A minibinder against the DNA repair protein RecO

The starting design is a 64-residue helical minibinder directed at RecO from Coriobacteriales.

Target sequence: MAPRGTYRTKAIVVDRRTRLKEQDLILVLLAEDGSEKSVVAKGALKPGGRLAARVDFFGETDFLLARGRSLDVVAEASSTNAHLAIRGDLARMSAASAICEVARLTCFADVRDPFLYPICSRALCACEEAGDQGHLDLVAAAYALKVLAHGGWRPELRFCTSCGDEDVAFFSVASGGMLCASCAKDVAGAREMGRSGRLWLAALLQSTFDELLSAPIDVGTSTELVSLVHVWCATHLDARLRAFEFMLSM

Starting design: MTEAEKMYNGQVRSGRRYLGSMTPEEVEAAIARIKEEFLPKLPEEEQVILRRAMEKVLEEVRAK

Predicted structure:
């Protein structure tokens, strides 16, 4: 039974940074209930301190948190899965960092959303399992697209978003999906997209991470697909996705 | 092999893949970006590992 004013949660560390002038760590957590928690690990960087090693970036950790005025305080932490393999490879780190960036932008304090924790946890595991850069990029893109679709930004892939016609040939991020050739004439930035592109976007939404990791993909296709997902997310989250950009530069 | 050694070897191997075909000047710029992106978020021991791995890759590129 937790002491009064404390609570337990399993969480993913989706951001970790040092507070200047103190030996503290500031953490942003995606809690098991899908809510965001901003917390402080006081004195974690002091010599001989053990807490810092239990609250690793990308790590899944069981927390005992004490309620605070602005930040909750880490009372106890027990690592349950450090995702250590991620931190031993630049490509895995870049994909996992992009995942955590999207997670930070899609979870909110005091807003429960039980979809968010399991999908983020599975995506980070997939970053450990992926065999090459293309599959790492696909994992990050699939995570981002699934979460945005869950949050109300599902691309329309079957019908023209303007007129409802089934004979679609163009894609517009601003329009929210496919357009027929007639409607696309009036939309700046609409780009041609054939059946193959639509099938890949549908696959990112509908396939499990296991299925995506097993799917053969060439570099050209993955680059185009992941770039499109980046623009989709940046547009609809109204944010510059710095970690996602870094992943794409690799 | 220790966990630290595994992490160092992984960072060297991935650094070679990403940086190995660049000029030394391009590698220096890319390493600065890698440090900026990741060092603030890593434990001090892992920051040391990353720095050592990137210096190793730069040294190899300069020797070519």
């Amino acid at each position: 039974m937790a002491p009064r004013g404390t609570y337990r949660t399993k969480a993913i560390v989706v951001d970790r940074r040092t507070r200047l002038k103190e030996q503290d760590l500031i953490l942003v957590l995606l809690a098991e209930d899908g809510s965001e928690k901003s917390v402080v690990a006081k004195g974690a960087l002091k010599p001989g301190g053990r807490l810092a090693a239990r609250v690793d970036f990308f790590g899944e950790t069981d927390f005992l948190l004490a309620r605070g005025r602005s930040l909750d305080v880490v009372a106890e932490a027990s690592s349950t899965n450090a995702h250590l393999a991620i931190r031993g490879d630049l490509a895995r780190m870049s994909a996992a960092s992009a995942i955590c960036e999207v997670a930070r932008l899609t979870c909110f304090a005091d807003v429960r959303d039980p979809f968010l924790y399991p999908i983020c946890s599975r995506a980070l595991c997939a970053c450990e399992e992926a065999g090459d850069q293309g599959h790492l990029d696909l994992v990050a893109a699939a995570y981002a697209l699934k979460v945005l679709a869950h949050g109300g930004w599902r691309p329309e892939l079957r019908f023209c978003t303007s007129c409802g016609d089934e004979d679609v040939a163009f894609f517009s991020v601003a329009s929210g999906g496919m357009l027929c050739a007639s409607c696309a004439k009036d939309v700046a930035g609409a780009r041609e997209m054939g059946r193959s592109g639509r099938l890949w976007l549908a696959a990112l939404l509908q396939s499990t991470f296991d299925e995506l990791l097993s799917a053969p993909i060439d570099v050209g296709t993955s680059t185009e697909l992941v770039s499109l997902v980046h623009v989709w997310c940046a547009t609809h989250l109204d944010a510059r996705l710095r970690a996602f950009e870094f992943m794409l530069s690799m | 092999m220790t966990e630290a050694e595994k992490m160092y070897n992984g960072q060297v191997r991935s650094g070679r893949r990403y940086l190995g075909s660049m000029t030394p000047e391009e590698v220096e710029a890319a390493i600065a970006r890698i440090k900026e992106e990741f060092l603030p978020k890593l434990p001090e021991e892992e920051q040391v590992i990353l720095r050592r791995a990137m210096e190793k890759v730069l040294e190899e590129v300069r020797a070519k």

All structures and binding outcomes here come from prediction, and none has been measured.

The binder lies across a mostly helical face of RecO. In binder helix 1, Met7, Gln11 and Ser14 follow the target's Arg87 to Leu90 stretch, Arg17 forms a salt bridge with target Asp89, and Tyr18 rests on target Met250. In helix 2, Ile34 and Phe38 between them cover target Leu90, Met93 and Phe246, while Glu36 and Lys41 pair with target Arg242 and Asp15, respectively. Helix 3 sets Glu46 against target Arg87 and Met54 against target Leu90. Each mutant is built on and compared with the current lead, initially this design.

Mutant 1. With Q11L, binding is expected to increase relative to the starting design. In helix 1, Gln11 lies against target Gly88 and Asp89 and hydrogen bonds to the backbone at Arg87 and Gly88. Leucine gives up the bond to Arg87, stays against Gly88 and Asp89, and also reaches Leu90. Covering that hydrophobic side chain is probably worth more than the polar contact. The mutant becomes the current lead.

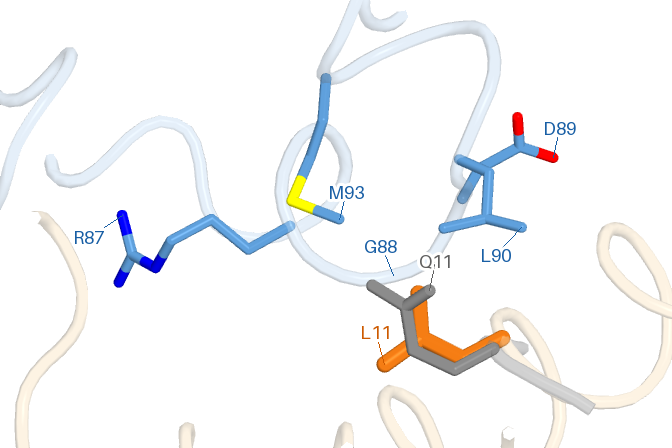
Q11L beside target Arg87 to Leu90 and Met93, with the old side chain in gray, the new one in orange and target residues in blue. Each close-up shows one of several predicted models, with close polar atoms joined by dashes; the discussion ignores those that don't recur across predictions.

Mutant 2. Upon L42Y, the complex is predicted to form less readily. Leu42, in the loop after helix 2, only grazes target Arg16 and Arg87, whereas tyrosine presses against Phe57, Phe58, Arg87 and Met93. The added contact does not explain the loss, though a rigid ring may be awkward to accommodate here.

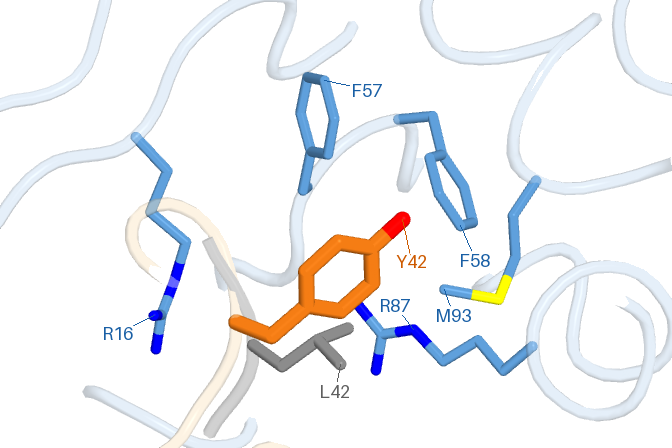
L42Y with target Arg16, Phe57, Phe58, Arg87 and Met93.

Mutant 3. For L11Y, S14V and L42W together, the predicted effect on binding is strongly unfavorable. The mutant cannot be placed reliably on the target, so its contacts are unknown. In the lead, Leu11 and Ser14 sit against the target around Asp89 and Leu90. Crowding there, loss of the serine hydroxyl or a bulky ring in the loop could each contribute.

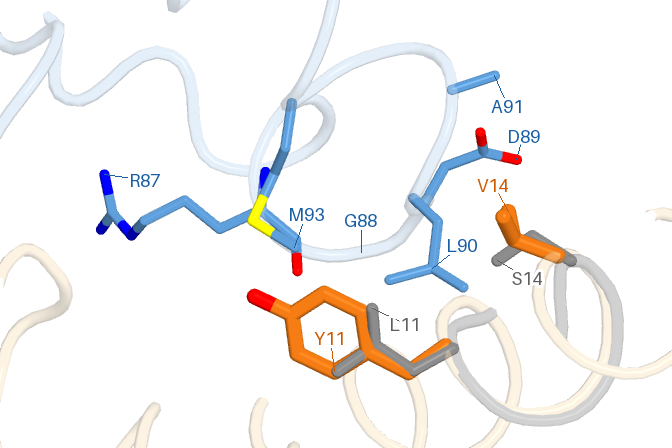
L11Y and S14V, with the mutant laid onto the earlier design's pose, beside target Arg87 to Ala91 and Met93.

Mutant 4. With E37Y, binding is expected to decrease. In the current lead, Glu37 of helix 2 hydrogen bonds to target Ser97 and lies against Phe246. Tyrosine touches Ser97 and Ala243 but keeps neither original interaction, and binder Phe38 loses touch with target Ser94. The site seems to prefer a slimmer polar group that can bond to the serine.

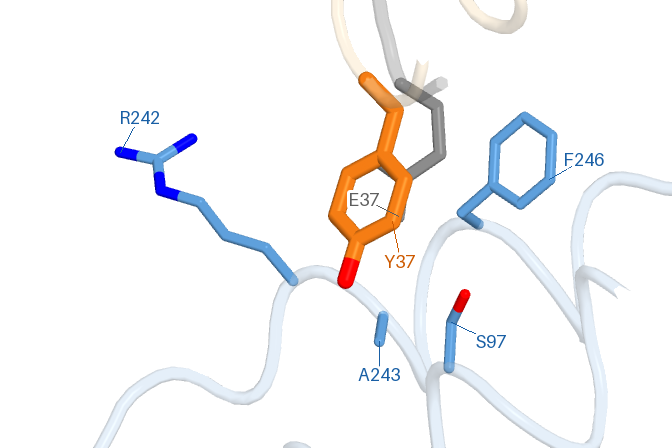
E37Y with target Ser97, Arg242, Ala243 and Phe246.

Mutant 5. Upon L11I, the complex is predicted to form about as readily as before. Isoleucine meets the same target residues as leucine: Gly88, Asp89 and Leu90. An aliphatic side chain of this size appears sufficient, wherever it branches. The lead keeps Leu11.

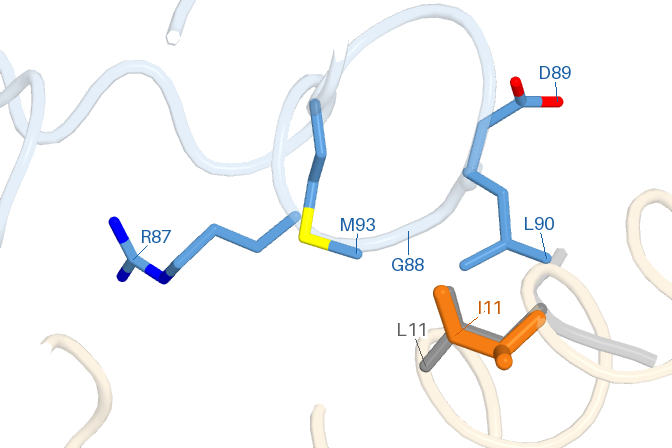
L11I with target Arg87 to Leu90 and Met93.

Mutant 6. For E46L, the computed call on binding is strongly unfavorable. Glu46 in helix 3 forms a salt bridge with target Arg87, although it also lies near the like charge of Asp56. Leucine still touches Arg87 but offers its guanidinium group no polar partner, a likely cause of the loss. Helix 2 is affected too, with binder Glu37 leaving target Ser97 and Phe246 for Arg242.

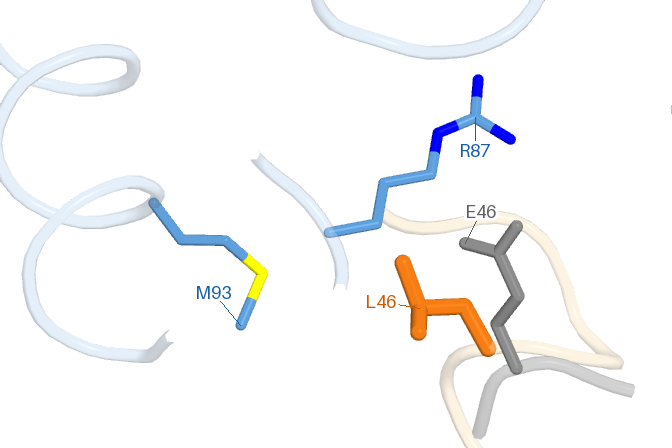
E46L with target Arg87 and Met93.

Mutant 7. With F38T, K41Q and L50F combined, binding is expected to fall sharply. In helix 2, Thr38 keeps target Met93 and hydrogen bonds to Ser97, but lacks the phenyl ring's reach to Ser94 and Phe246. Gln41 escapes Lys41's proximity to the positive charge of target Arg104 but forfeits the salt bridge with Asp15. In helix 3, Phe50 leans on target Leu90, which Leu50 only brushes, while binder Leu11 and Ile34 lose contact with it. No one mutation can be singled out.

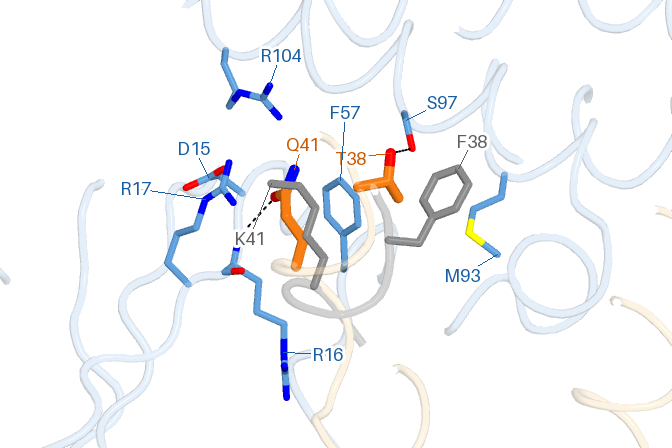
K41Q and F38T with target Asp15, Arg16, Arg17, Phe57, Met93, Ser97 and Arg104.

Mutant 8. Upon E46Q, the complex is predicted to form about as readily as with the lead. Glutamine replaces the salt bridge to target Arg87 with a hydrogen bond and removes the like charge near Asp56. Taken with E46L, this suggests that Arg87 needs a polar partner here, though not necessarily a charged one. Glu46 stays.

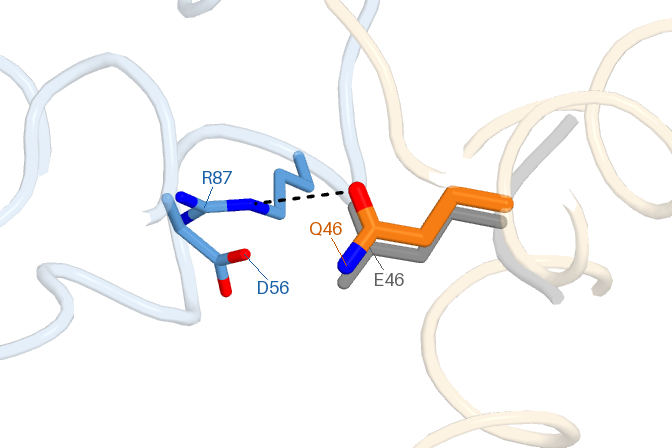
E46Q with target Asp56 and Arg87.

Mutant 9. For R13E, Y18K and K35E together, the predicted effect on binding is favorable. Positions 13 and 35 make no lasting target contact before or after. In helix 1, Lys18 keeps the contact that Tyr18 has with target Met250 and adds hydrogen bonds to its backbone and to Gln133. Binder Ile34 now reaches Met250 too, while Phe38 loses target Ser94. The lysine's bonds are a plausible source of the gain, but it is not tested alone and the more negative surface may matter. All three mutations join Q11L in the current lead.

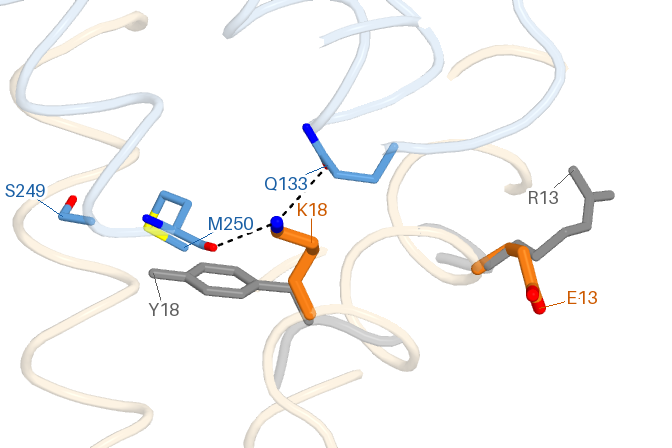
Y18K and R13E with target Gln133, Ser249 and Met250.

Mutant 10. With E3A, S14F and R17E in helix 1, binding is expected to drop steeply. Ala3 loses a marginal contact with target Leu84. Phe14 reaches target Leu90, Ala91 and Met250 but cannot make the serine's hydrogen bond to the Leu90 backbone, and Glu17 loses the salt bridge with Asp89. Binder Met7 and Leu11 also come away from target Arg87 and Gly88, respectively. Bulk at 14 and charge reversal at 17 may both unsettle the helix.

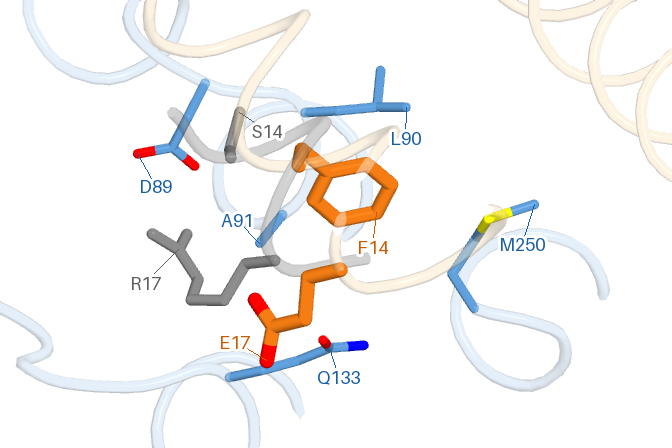
S14F and R17E with target Asp89, Leu90, Ala91, Gln133 and Met250.

Mutant 11. Upon F38Q, the complex is predicted to form less readily. Phe38 spans target Met93 and Phe246, whereas glutamine keeps only Phe246, and neighboring binder Glu37 again exchanges target Ser97 for Arg242. A polar amide is probably a poor cover for this hydrophobic patch.

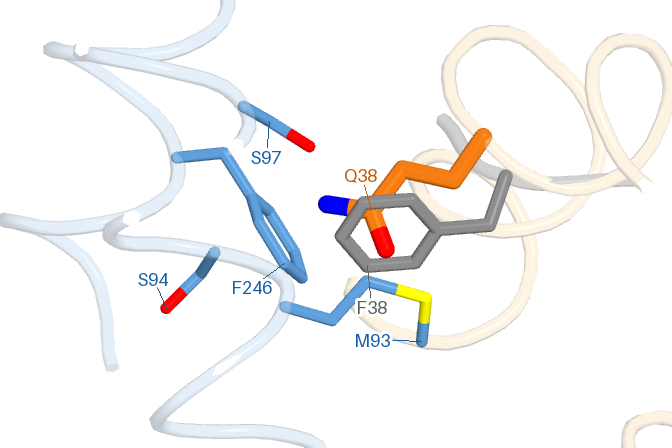
F38Q with target Met93, Ser94, Ser97 and Phe246.

Mutant 12. For R17K, the computed call on binding is neutral. Arginine's salt bridge with target Asp89 disappears, and lysine finds no stable partner. That particular pairing therefore seems dispensable, at least while the position stays positively charged. The lead keeps Arg17.

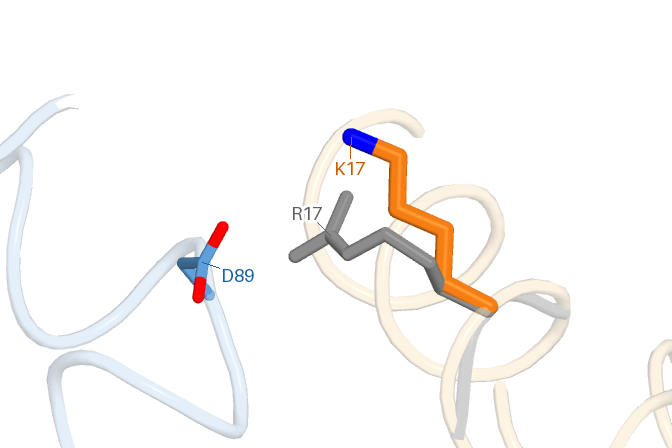
R17K with target Asp89.

Mutant 13. With S14A, G15Y and P40E combined, binding is expected to decrease greatly. Ala14 loses the hydrogen bond to the target Leu90 backbone and hardly meets that residue. Tyr15 now lies on Leu90, which glycine only skims, while binder Leu11 loses both it and Asp89. Glu40 in helix 2, like the proline, just brushes target Arg16 to Thr18. The missing hydroxyl and the added ring could both disturb helix 1, but their effects cannot be separated.

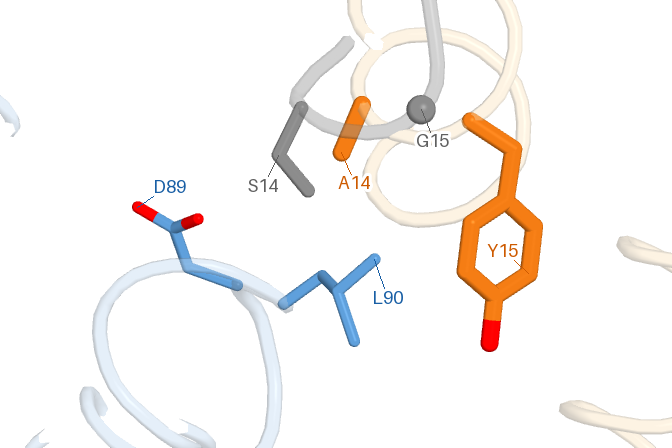
S14A and G15Y with target Asp89 and Leu90.

Mutant 14. Upon E37Q, the complex is predicted to form about as readily. Glutamine preserves both the hydrogen bond to target Ser97 and the contact with Phe246. Alongside E37Y, this implies that shape and hydrogen bonding matter more here than charge. Glu37 stays.

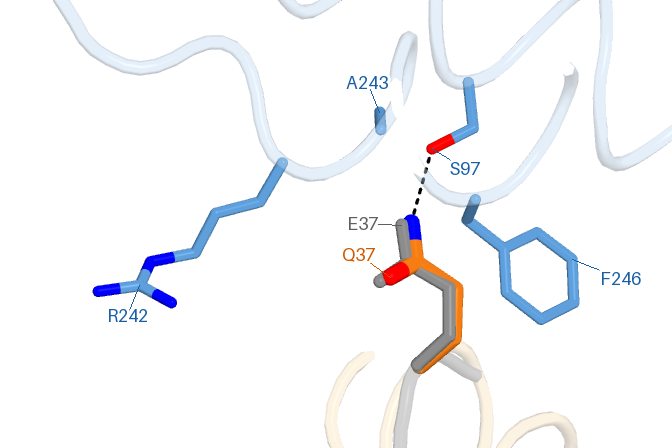
E37Q with target Ser97, Arg242, Ala243 and Phe246.

Mutant 15. For R17M, the predicted effect on binding is strongly unfavorable. The salt bridge with target Asp89 goes, and in helix 2, Ile34 loses target Met250 while Glu37 loses Ser97 and Phe246. Lysine also lacks the bridge without a comparable penalty, so the likelier requirement is a positive charge in the neighborhood of Asp89.

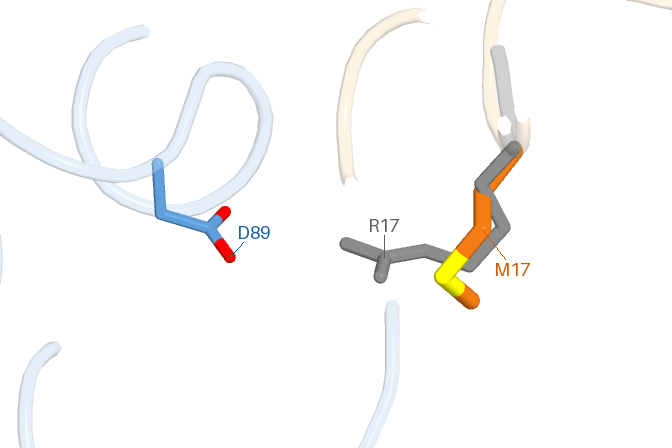
R17M with target Asp89.

Mutant 16. With R33S, F38M and L42D together, binding is expected to fall far below that of the lead. Ser33 in helix 2 loses the arginine's hydrogen bond to target Ser249. Met38 still spans target Met93 and Phe246, while Asp42 gives up the contact Leu42 now has with Arg87. Binder Leu11 and Ile34 also lose target Leu90 and Met250, respectively. The disturbance is widespread and cannot be assigned to one mutation.

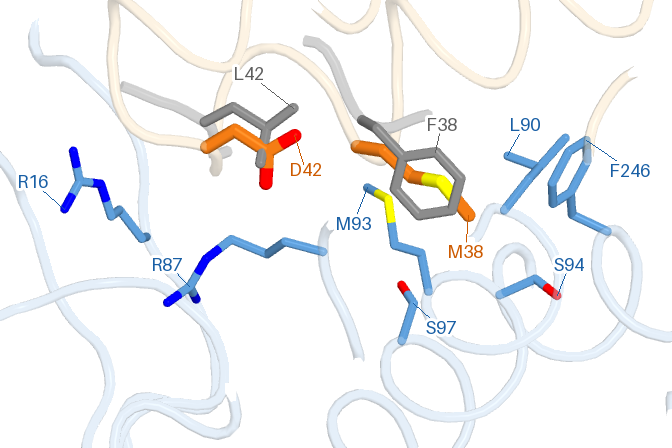
F38M and L42D with target Arg16, Arg87, Leu90, Met93, Ser94, Ser97 and Phe246.

Mutant 17. Upon L42M, the complex is predicted to form about as readily as with the lead. Methionine lets go of target Arg87 and only grazes Arg16, so leucine's contact seems to contribute little. A flexible nonpolar side chain is tolerated in this loop, and the lead keeps Leu42.

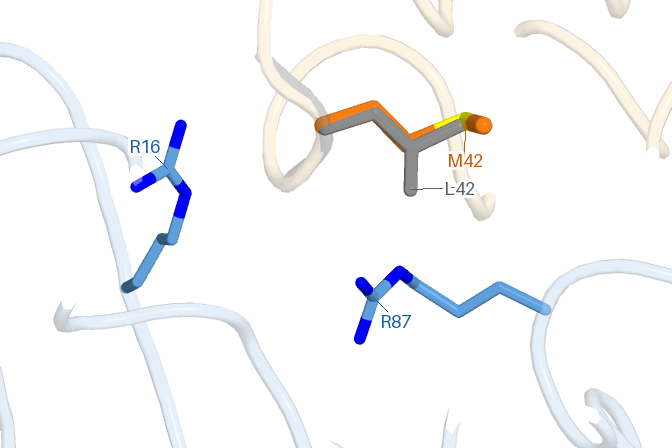
L42M with target Arg16 and Arg87.

The best design overall is mutant 9, which carries Q11L, R13E, Y18K and K35E. It has a confidently modelled interface and is predicted to bind better than the starting design.

Final design: MTEAEKMYNGLVESGRRKLGSMTPEEVEAAIARIEEEFLPKLPEEEQVILRRAMEKVLEEVRAK

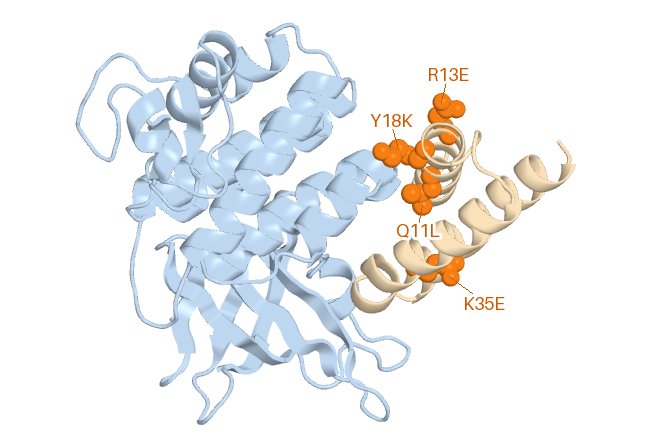
The whole final complex, with the target in pale blue, the binder in pale orange and side chains that differ from the start as orange spheres.

The predictions favor a binder that covers RecO's Leu90, Met93 and Phe246 with nonpolar side chains. That means leucine or isoleucine at binder position 11 and phenylalanine rather than glutamine at 38, supported in the model by Ile34 and Met54. Ser14, bonded to the target Leu90 backbone, is worth keeping, although it is only ever replaced alongside other mutations.

Around this core, the predictions favor glutamate or glutamine at 37 for target Ser97, glutamate or glutamine at 46 for target Arg87, and arginine or lysine at 17 near target Asp89. Lys18, reaching target Gln133 and Met250, is favored as part of a set with Glu13 and Glu35. Leucine or methionine suits position 42.

The predictions argue against nonpolar replacements at 17 and 46 and against tyrosine at 37 or 42. Aromatic rings at 11, 14, 15 and 50 also call for caution, since each appears only in a combination predicted to bind much more weakly.